Q: The target is a SnoaL-like domain protein from Stappiaceae, possibly just one domain of it: MSTKYSKNLQTWLDMLEEGKDLSKLSAQIAQDCVFYSPVLHTPQKGQQLTTMYLYGASQVLGVNKSFKYIRILDCEENAVLEFETEIDGIIVNGIDMIHWNEEGLIDDFKVMLRPLKAMTIVQTKMAELLETIKTPAKISG

The starting design is a 67-residue minibinder: SPEEDRERAEFIKLAISFFMGYRRQADSEEAKQEAEERMEQLIEQLEEINPEDAEIAQERLDELRAQ

Predicted starting complex, target first:
């Protein structure tokens, strides 16, 4: 099997090809990971916060099956993965900036998006997703 | 700072709610158990910032487990 990228980055990419699974995603993330949301001011700390966001975001960004990484910079313990997708006619362009610790676990993950409309639609769709998960029984009752 | 702590606590509570919803919809005992363990870690983290909110979250988890 031929691989173009470092081991850690290839593991990340292989998981995306297989479909993001909650358990496989969290297994790549350090307990002390710091996560930088594209919309929140405060960095968030913890494996589970990072897992939640990345799992939810994968559903939002993949809704039209148009998500793709369009430029990848692989620099040992660091990678920058530029992506593009479409949501409701809006082109979302962003980057995942990832650092891996000595154990090969993600300990720093930053997401940045452009343009402003892309940030807005992603924020809206994330909020909608979370409301659907939190209260499906309320609608039926 | 207090403002940063508040934003962190809100995001932790959001994550607890997310995994609680995931657990309710899970179709295997393994997936349910994983979601509960993730919520336990988040509740521990929340306790360091807002113990009252952490107690509420723990009660919700305990109720969910009893179902």
């Amino acid at each position: 099997m031929s691989t173009k990228y470092s081991k850690n980055l290839q593991t990340w990419l292989d998981m995306l090809e297989e479909g993001k699974d909650l358990s496989k995603l969290s297994a790549q993330i350090a307990q002390d990971c710091v996560f930088y949301s594209p919309v929140l001011h405060t960095p968030q700390k913890g494996q589970q916060l990072t897992t939640m966001y990345l799992y939810g975001a994968s559903q939002v960004l993949g809704v039209n099956k148009s998500f793709k990484y369009i430029r990848i910079l692989d620099c040992e313990e660091n990678a920058v993965l530029e992506f593009e997708t479409e949501i409701d006619g809006i082109i979302v362009n962003g980057i995942d900036m990832i650092h891996w610790n000595e154990e090969g676990l993600i300990d720093d993950f930053k997401v940045m998006l452009r343009p402003l409309k892309a940030m807005t639609i992603v924020q809206t769709k994330m909020a909608e997703l979370l409301e659907t998960i939190k209260t499906p029984a309320k609608i039926s009752g | 700072s207090p403002e940063e702590d508040r934003e962190r606590a809100e995001f932790i509570k959001l994550a607890i709610s997310f995994f609680m919803g995931y657990r309710r919809q899970a179709d295997s005992e393994e997936a349910k158990q994983e979601a509960e363990e993730r919520m336990e870690q988040l509740i521990e983290q929340l306790e360091e910032i807002n113990p009252e909110d952490a107690e509420i979250a723990q009660e919700r988890l305990d109720e969910l487990r009893a179902q």

How does it sit on the target?

A: Every structure and binding outcome here comes from prediction, not measurement. The binder's first helix lays Phe11, Leu14, Ala15, Phe18, Phe19 and Tyr22 across a largely hydrophobic surface that includes the target's Leu22, Leu49, Met52, Tyr55, Leu130 and Ile133. Its second helix is more polar, with Glu34, Arg38 and Gln41 making hydrogen bonds to target Ser23, Ser26 and Gln48.

Q: The first trial is E34I. Does it favour or disfavour complex formation?

A: It favours it, by prediction. Binder Glu34 hydrogen-bonds to target Ser23, whereas isoleucine rests against that serine. The binder shifts too: its Arg8 gains a hydrogen bond to the backbone of target Lys45, and its Leu14 reaches target Met52 and Ile133, though its Phe11 loses some contact. The benefit may lie partly in this resettling. E34I enters the working design.

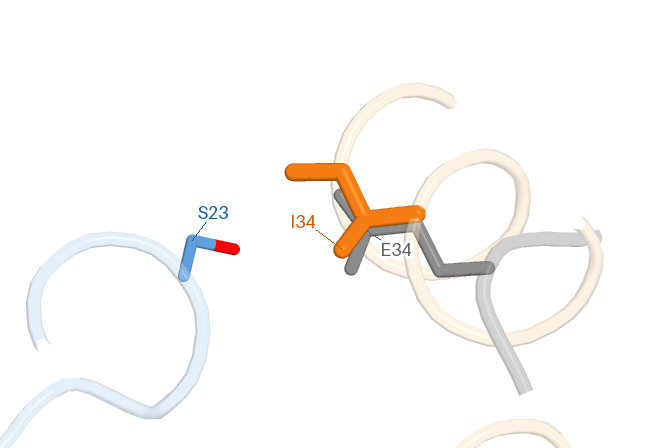
E34I beside target Ser23, with the old side chain gray, the new one orange and the target's residues blue. In every panel, a dashed line is a polar contact in that particular model; the discussion ignores those that don't recur across predictions.

Q: Does the F19Y variant bind more tightly than the working design?

A: No, predicted binding is far weaker. Binder Phe19 touches target Leu22, Gln48 and Thr51. Tyrosine adds a hydrogen bond to the Gln48 backbone but leaves Thr51, and binder Arg38 loses a hydrogen bond to target Gln47. In this setting, the hydroxyl seems to cost more than it returns.

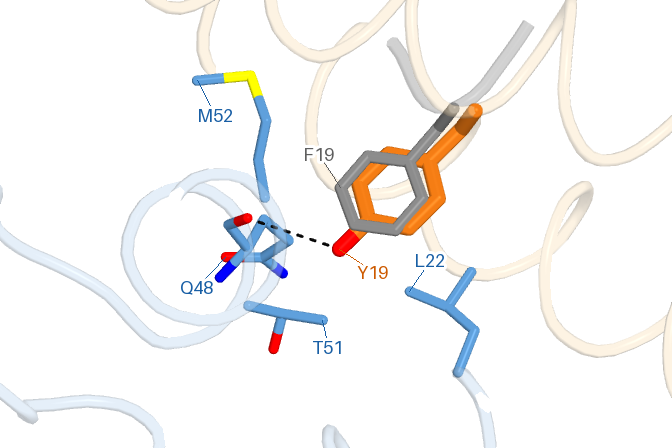
F19Y among target Leu22, Gln48, Thr51 and Met52.

Q: Is F18D good or bad news for binding?

A: Very bad news for predicted binding. Binder Phe18 nestles among target Leu22, Met52, Tyr55 and Ile133, and with aspartate the binder has no reliable placement. A short, charged side chain probably cannot cover that greasy patch, and is costly to strip of water.

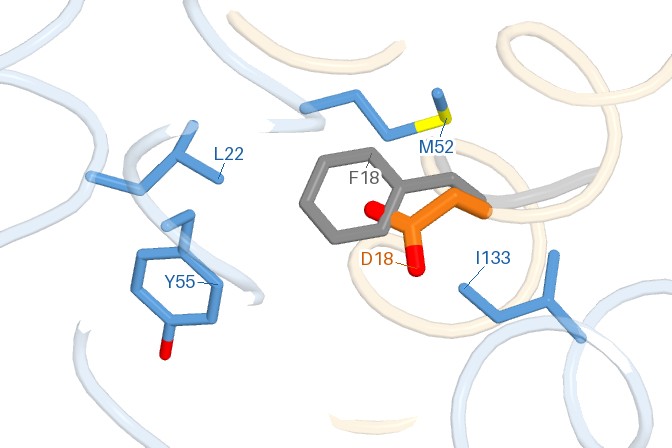
F18D laid onto the earlier design's pose, with target Leu22, Met52, Tyr55 and Ile133.

Q: Would you class I12F as affinity-enhancing, affinity-reducing or neutral?

A: Strongly affinity-reducing, as modelled. Ile12, on the binder's first helix, only grazes target Leu49, and the variant cannot be placed with confidence. The ring may be too bulky, but that faint original contact does not explain so large a loss.

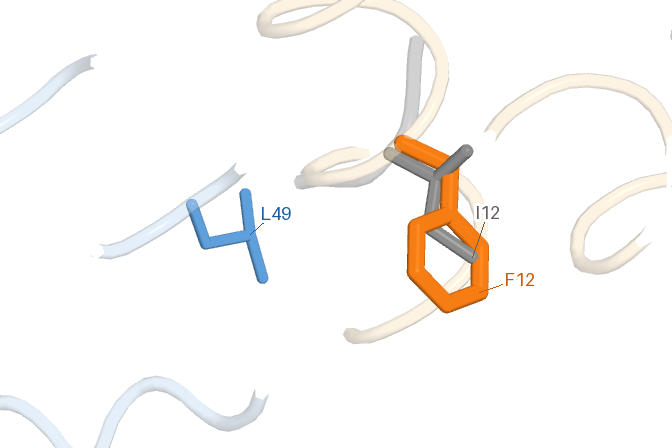
I12F superimposed on the earlier design's pose, beside target Leu49.

Q: Is the complex favoured or disfavoured by F19L with R38M?

A: Disfavoured, in the prediction. Binder residue 19 leaves target Leu22, Gln48 and Thr51, while binder residue 38 gives up hydrogen bonds to target Ser26 and Gln47. Both new side chains settle on target Met52. The binder moves, gaining contacts at target Leu40 and His41 but losing much of its own Leu14's packing. Neither mutation can be blamed alone.

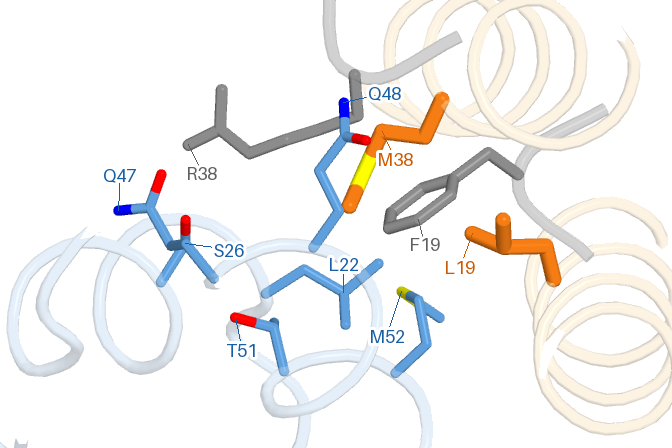
F19L and R38M with target Leu22, Ser26, Gln47, Gln48, Thr51 and Met52.

Q: Does L14Q make for tighter binding?

A: No, binding is expected to be much weaker. Binder Leu14 lies against target Met52, Leu130, Ile133 and Lys134, and glutamine leaves no dependable pose. Its polar amide is presumably a poor match for those mostly nonpolar neighbours.

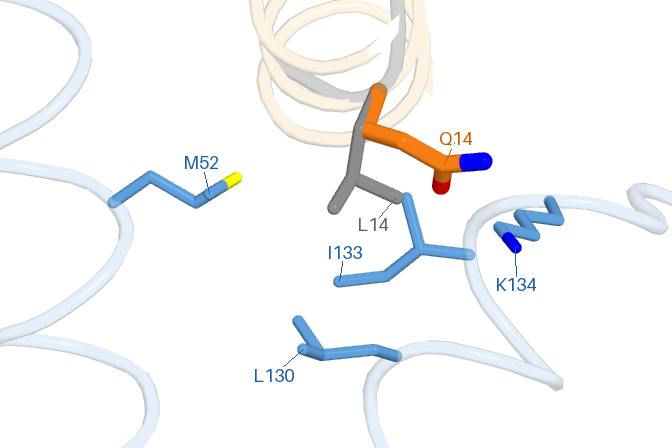
L14Q laid onto the earlier design's pose, with target Met52, Leu130, Ile133 and Lys134.

Q: What is the news on Q41N with L42K?

A: Predicted binding suffers badly. On the binder's second helix, Gln41 hydrogen-bonds to target Gln48 and Leu42 leans on the same residue. The variant's position is uncertain. Asparagine may fall short of its partner, or lysine may bring charge into a packed spot, but the trial cannot separate these.

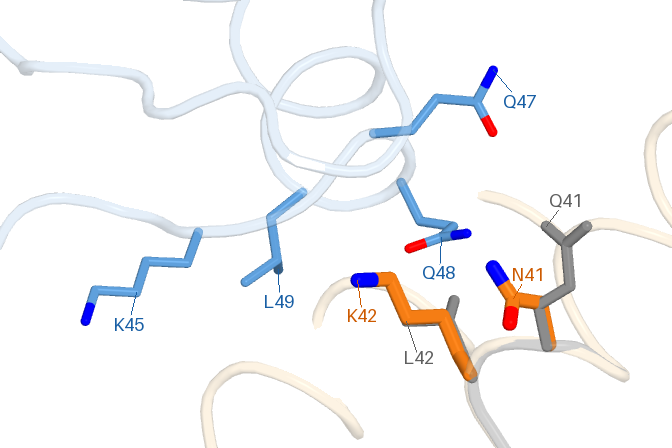
Q41N and L42K overlaid on the earlier design's pose, with target Lys45, Gln47, Gln48 and Leu49.

Q: How would you classify L14F with R60K?

A: As sharply reducing predicted affinity. Binder Leu14 is well packed, while Arg60, on the binder's third helix, has no lasting contact with the target. No trustworthy pose emerges for the pair. Together with L14Q, this suggests that position 14 needs leucine's shape as well as its hydrophobicity, although R60K may contribute.

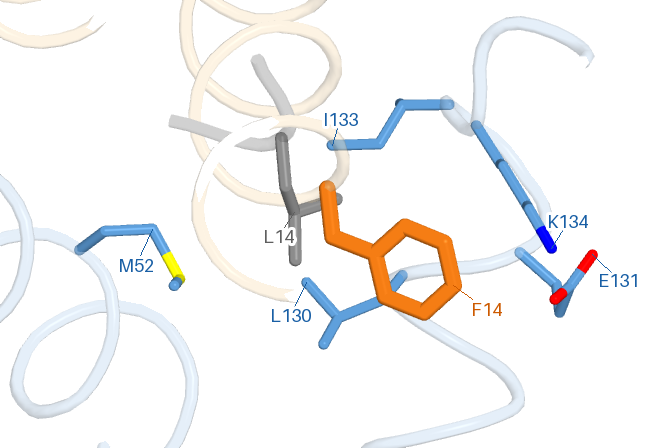
L14F with target Met52, Leu130, Glu131, Ile133 and Lys134.

Q: Do F18W and R38Q together favour or disfavour the complex?

A: They are predicted to favour it. Binder Trp18 keeps phenylalanine's partners and adds target Leu130, plausibly because the larger ring spans more of the hydrophobic patch. Binder Gln38 stays against target Gln48 without arginine's hydrogen bonds. As the pose adjusts, binder Ala15 and Phe19 meet target Met52, while binder Gln41 loses its bond to Gln48. The credit belongs to the pair, and both join E34I in the working design.

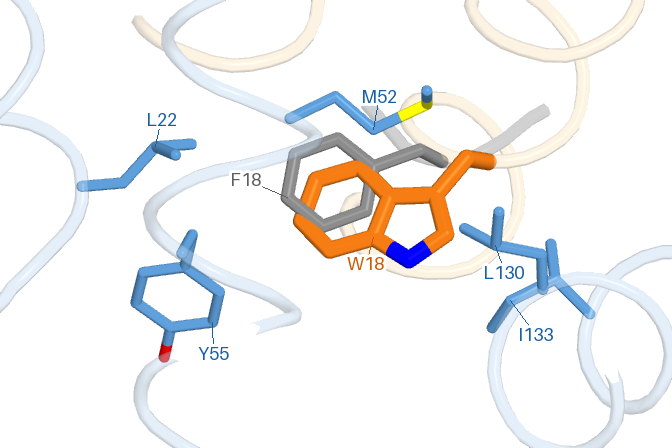
F18W among target Leu22, Met52, Tyr55, Leu130 and Ile133.

Q: Does R8V bind more tightly than this working design?

A: No, its computed binding is far weaker. Binder Arg8 reaches from the first helix to hydrogen-bond with the backbone of Lys45 in a target loop. Valine has neither the length nor a side-chain donor, and makes no consistent contact. A new contact between binder Phe11 and target Thr42 apparently cannot compensate.

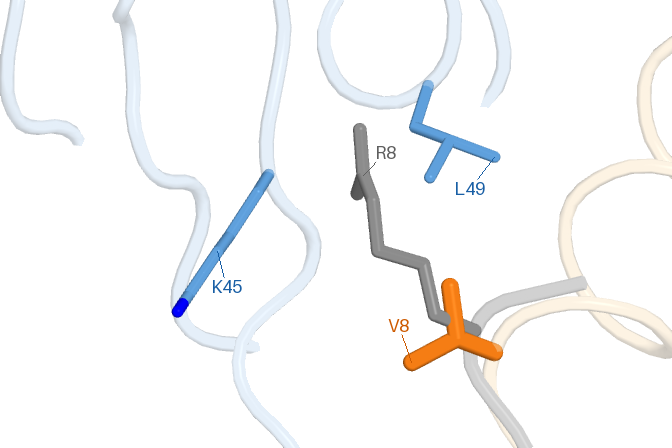
R8V near target Lys45 and Leu49.

Q: Is R8M with F11V good or bad news?

A: Bad news, with a steep fall in modelled binding. Methionine also forfeits the bond to target Lys45. Binder Phe11 covers target Leu40, Gln44 and Leu49, whereas valine reaches only Leu49, and binder Glu7 lets go of target Thr42. The hold on this loop seems to loosen, though each mutation's share is unknown.

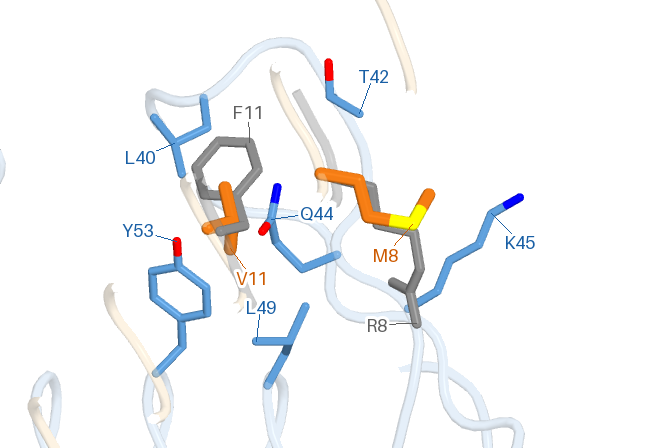
R8M and F11V with target Leu40, Thr42, Gln44, Lys45, Leu49 and Tyr53.

Q: Is Q38L affinity-enhancing, affinity-reducing or neutral?

A: Affinity-enhancing, by prediction. Binder Leu38 keeps glutamine's contact with target Gln48 and adds target Leu22, probably extending the hydrophobic face onto the second helix. Binder Gln41 recovers its hydrogen bond to Gln48, although binder Phe11 parts from target Leu40 and binder Phe19 from Gln48. Q38L is carried forward.

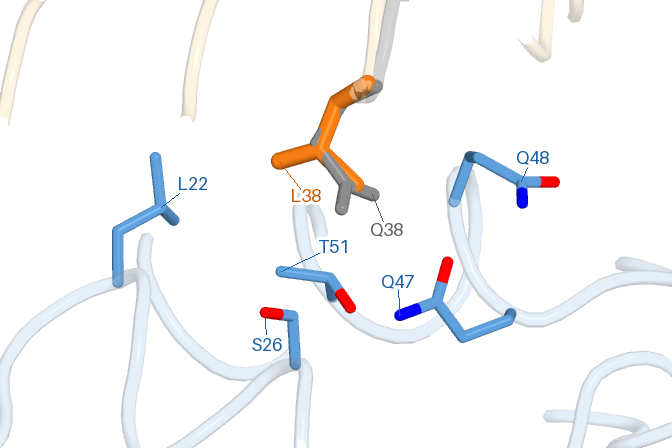
Q38L with target Leu22, Ser26, Gln47, Gln48 and Thr51.

Q: Is complex formation favoured or disfavoured by E30Q?

A: Neither, as predicted formation is about the same. Glu30, on the binder's second helix, just brushes target Ser23, and glutamine hydrogen-bonds to it. Such a bond may merely replace one with water. The working design keeps Glu30.

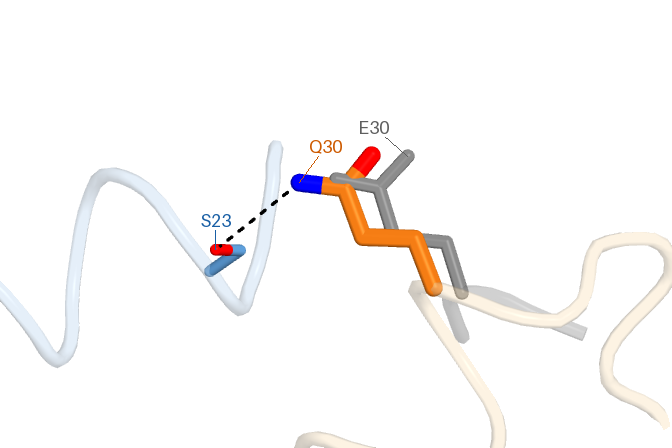
E30Q beside target Ser23.

Q: Do F11W and I12Y together tighten binding?

A: No, they are predicted to weaken it greatly. Binder Trp11 keeps target Gln44 and Leu49 and trades Thr42 for Leu40 and Tyr53, while binder Tyr12 makes fuller contact with Leu49. However, binder Arg8 loses its bond to target Lys45, and binder Trp18 loses target Leu130. Added bulk at one or both positions may disturb more valuable contacts elsewhere.

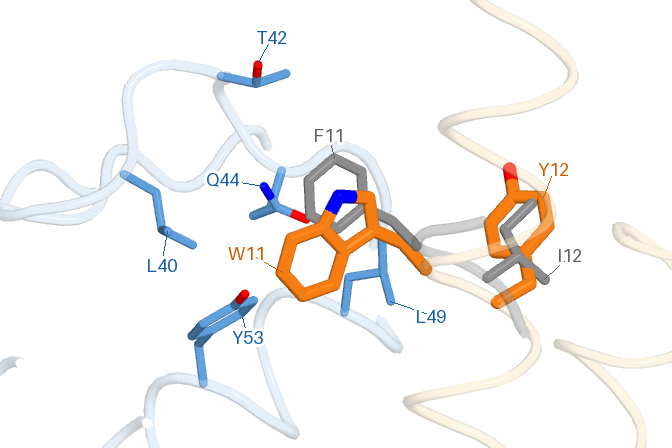
F11W and I12Y with target Leu40, Thr42, Gln44, Leu49 and Tyr53.

Q: What is the news on F19Y with E30D?

A: Good news: predicted binding rises. Binder Tyr19 keeps target Leu22 and Met52, leaves Thr51, and hydrogen-bonds to the backbones of both Gln48 and Met52. Binder Asp30 loses glutamate's faint touch on target Ser23, and binder Ser17 slips off target Lys134. Both mutations enter the working design.

F19Y alone fares much worse in the earlier trial, where it bonds only to Gln48. The binder now has Trp18 and Leu38, which may position the hydroxyl better, but a contribution from E30D cannot be excluded.

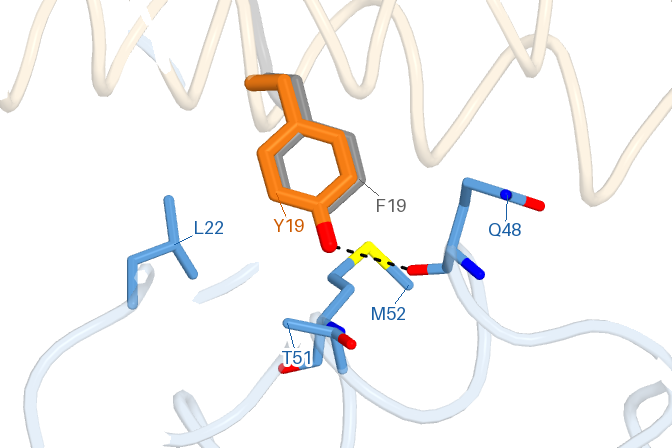
F19Y with target Leu22, Gln48, Thr51 and Met52.

Q: How would you class S17D with R60E?

A: Neutral for predicted affinity. Ser17, on the binder's first helix, skims target Ile133, whereas aspartate lies against target Lys134. Binder Glu60 loses arginine's glancing contact with target Pro136. Opposite charges meeting near solvent often gain little, which may apply to the aspartate and lysine here. Neither mutation is kept.

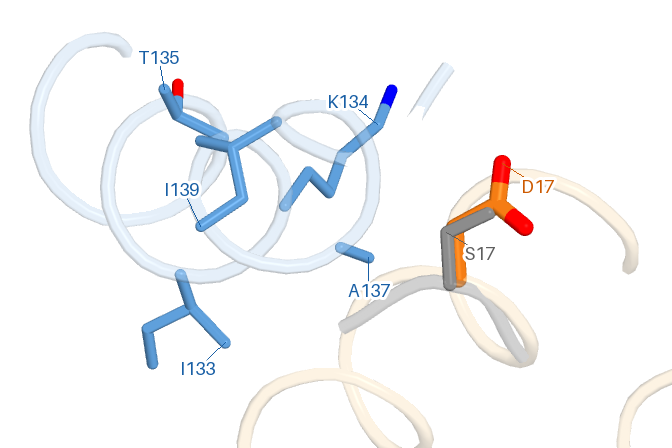
S17D near target Ile133, Lys134, Thr135, Ala137 and Ile139.

Q: Does the S17A variant bind more tightly?

A: No, computed binding is essentially unchanged. Alanine loses serine's light touch on target Ile133, suggesting that this binder side chain contributes little. Ser17 stays.

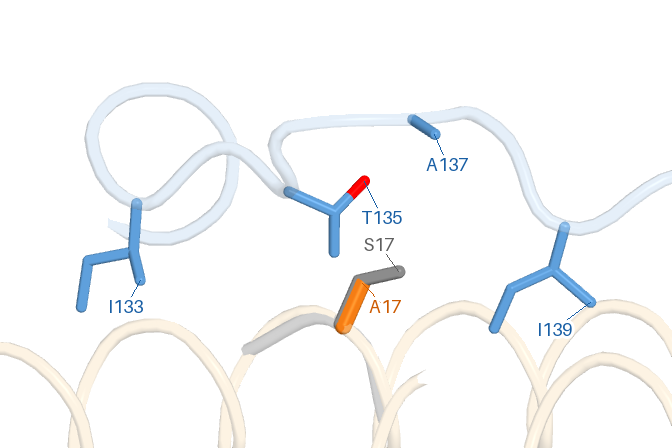
S17A near target Ile133, Thr135, Ala137 and Ile139.

Q: Which design comes out best overall?

A: The one carrying F18W, F19Y, E30D, E34I and R38L, the last by way of glutamine. It is predicted to bind far better than the start, with a confidently modelled interface. Its sequence is: SPEEDRERAEFIKLAISWYMGYRRQADSEDAKQIAEELMEQLIEQLEEINPEDAEIAQERLDELRAQ

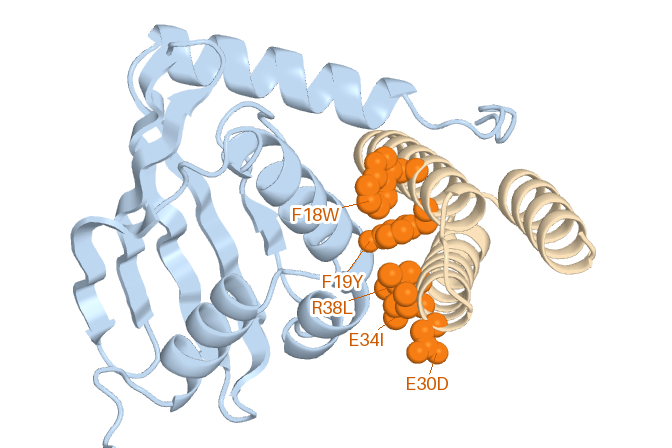
The whole final complex, with the target pale blue, the binder pale orange and the side chains that differ from the start as orange spheres.

Q: So what does this target want from a binder?

A: The predictions favour a hydrophobic, aromatic face over target Leu22, Met52, Tyr55, Leu130 and Ile133. On the binder, that means leucine at 14, a large aromatic at 18 and an aromatic at 19, where tyrosine succeeds only in the company of Trp18, Leu38 and Asp30. On the second helix, they prefer the aliphatic Ile34 and Leu38 beside target Leu22, Ser23 and Gln48.

Around that face, they favour keeping binder Arg8 bonded to the backbone of target Lys45. Binder Phe11 by the same loop, and binder Gln41 and Leu42 against target Gln48, also look worth keeping, though that evidence comes from paired mutations. Binder positions 17 and 30 appear tolerant.

The predictions argue against a small charged residue at binder position 18, a polar one at 14 and probably a ring there too, aromatic bulk at 12, and giving up the arginine at 8. An added hydrogen bond or contact is not enough by itself, and has to be weighed against what it displaces.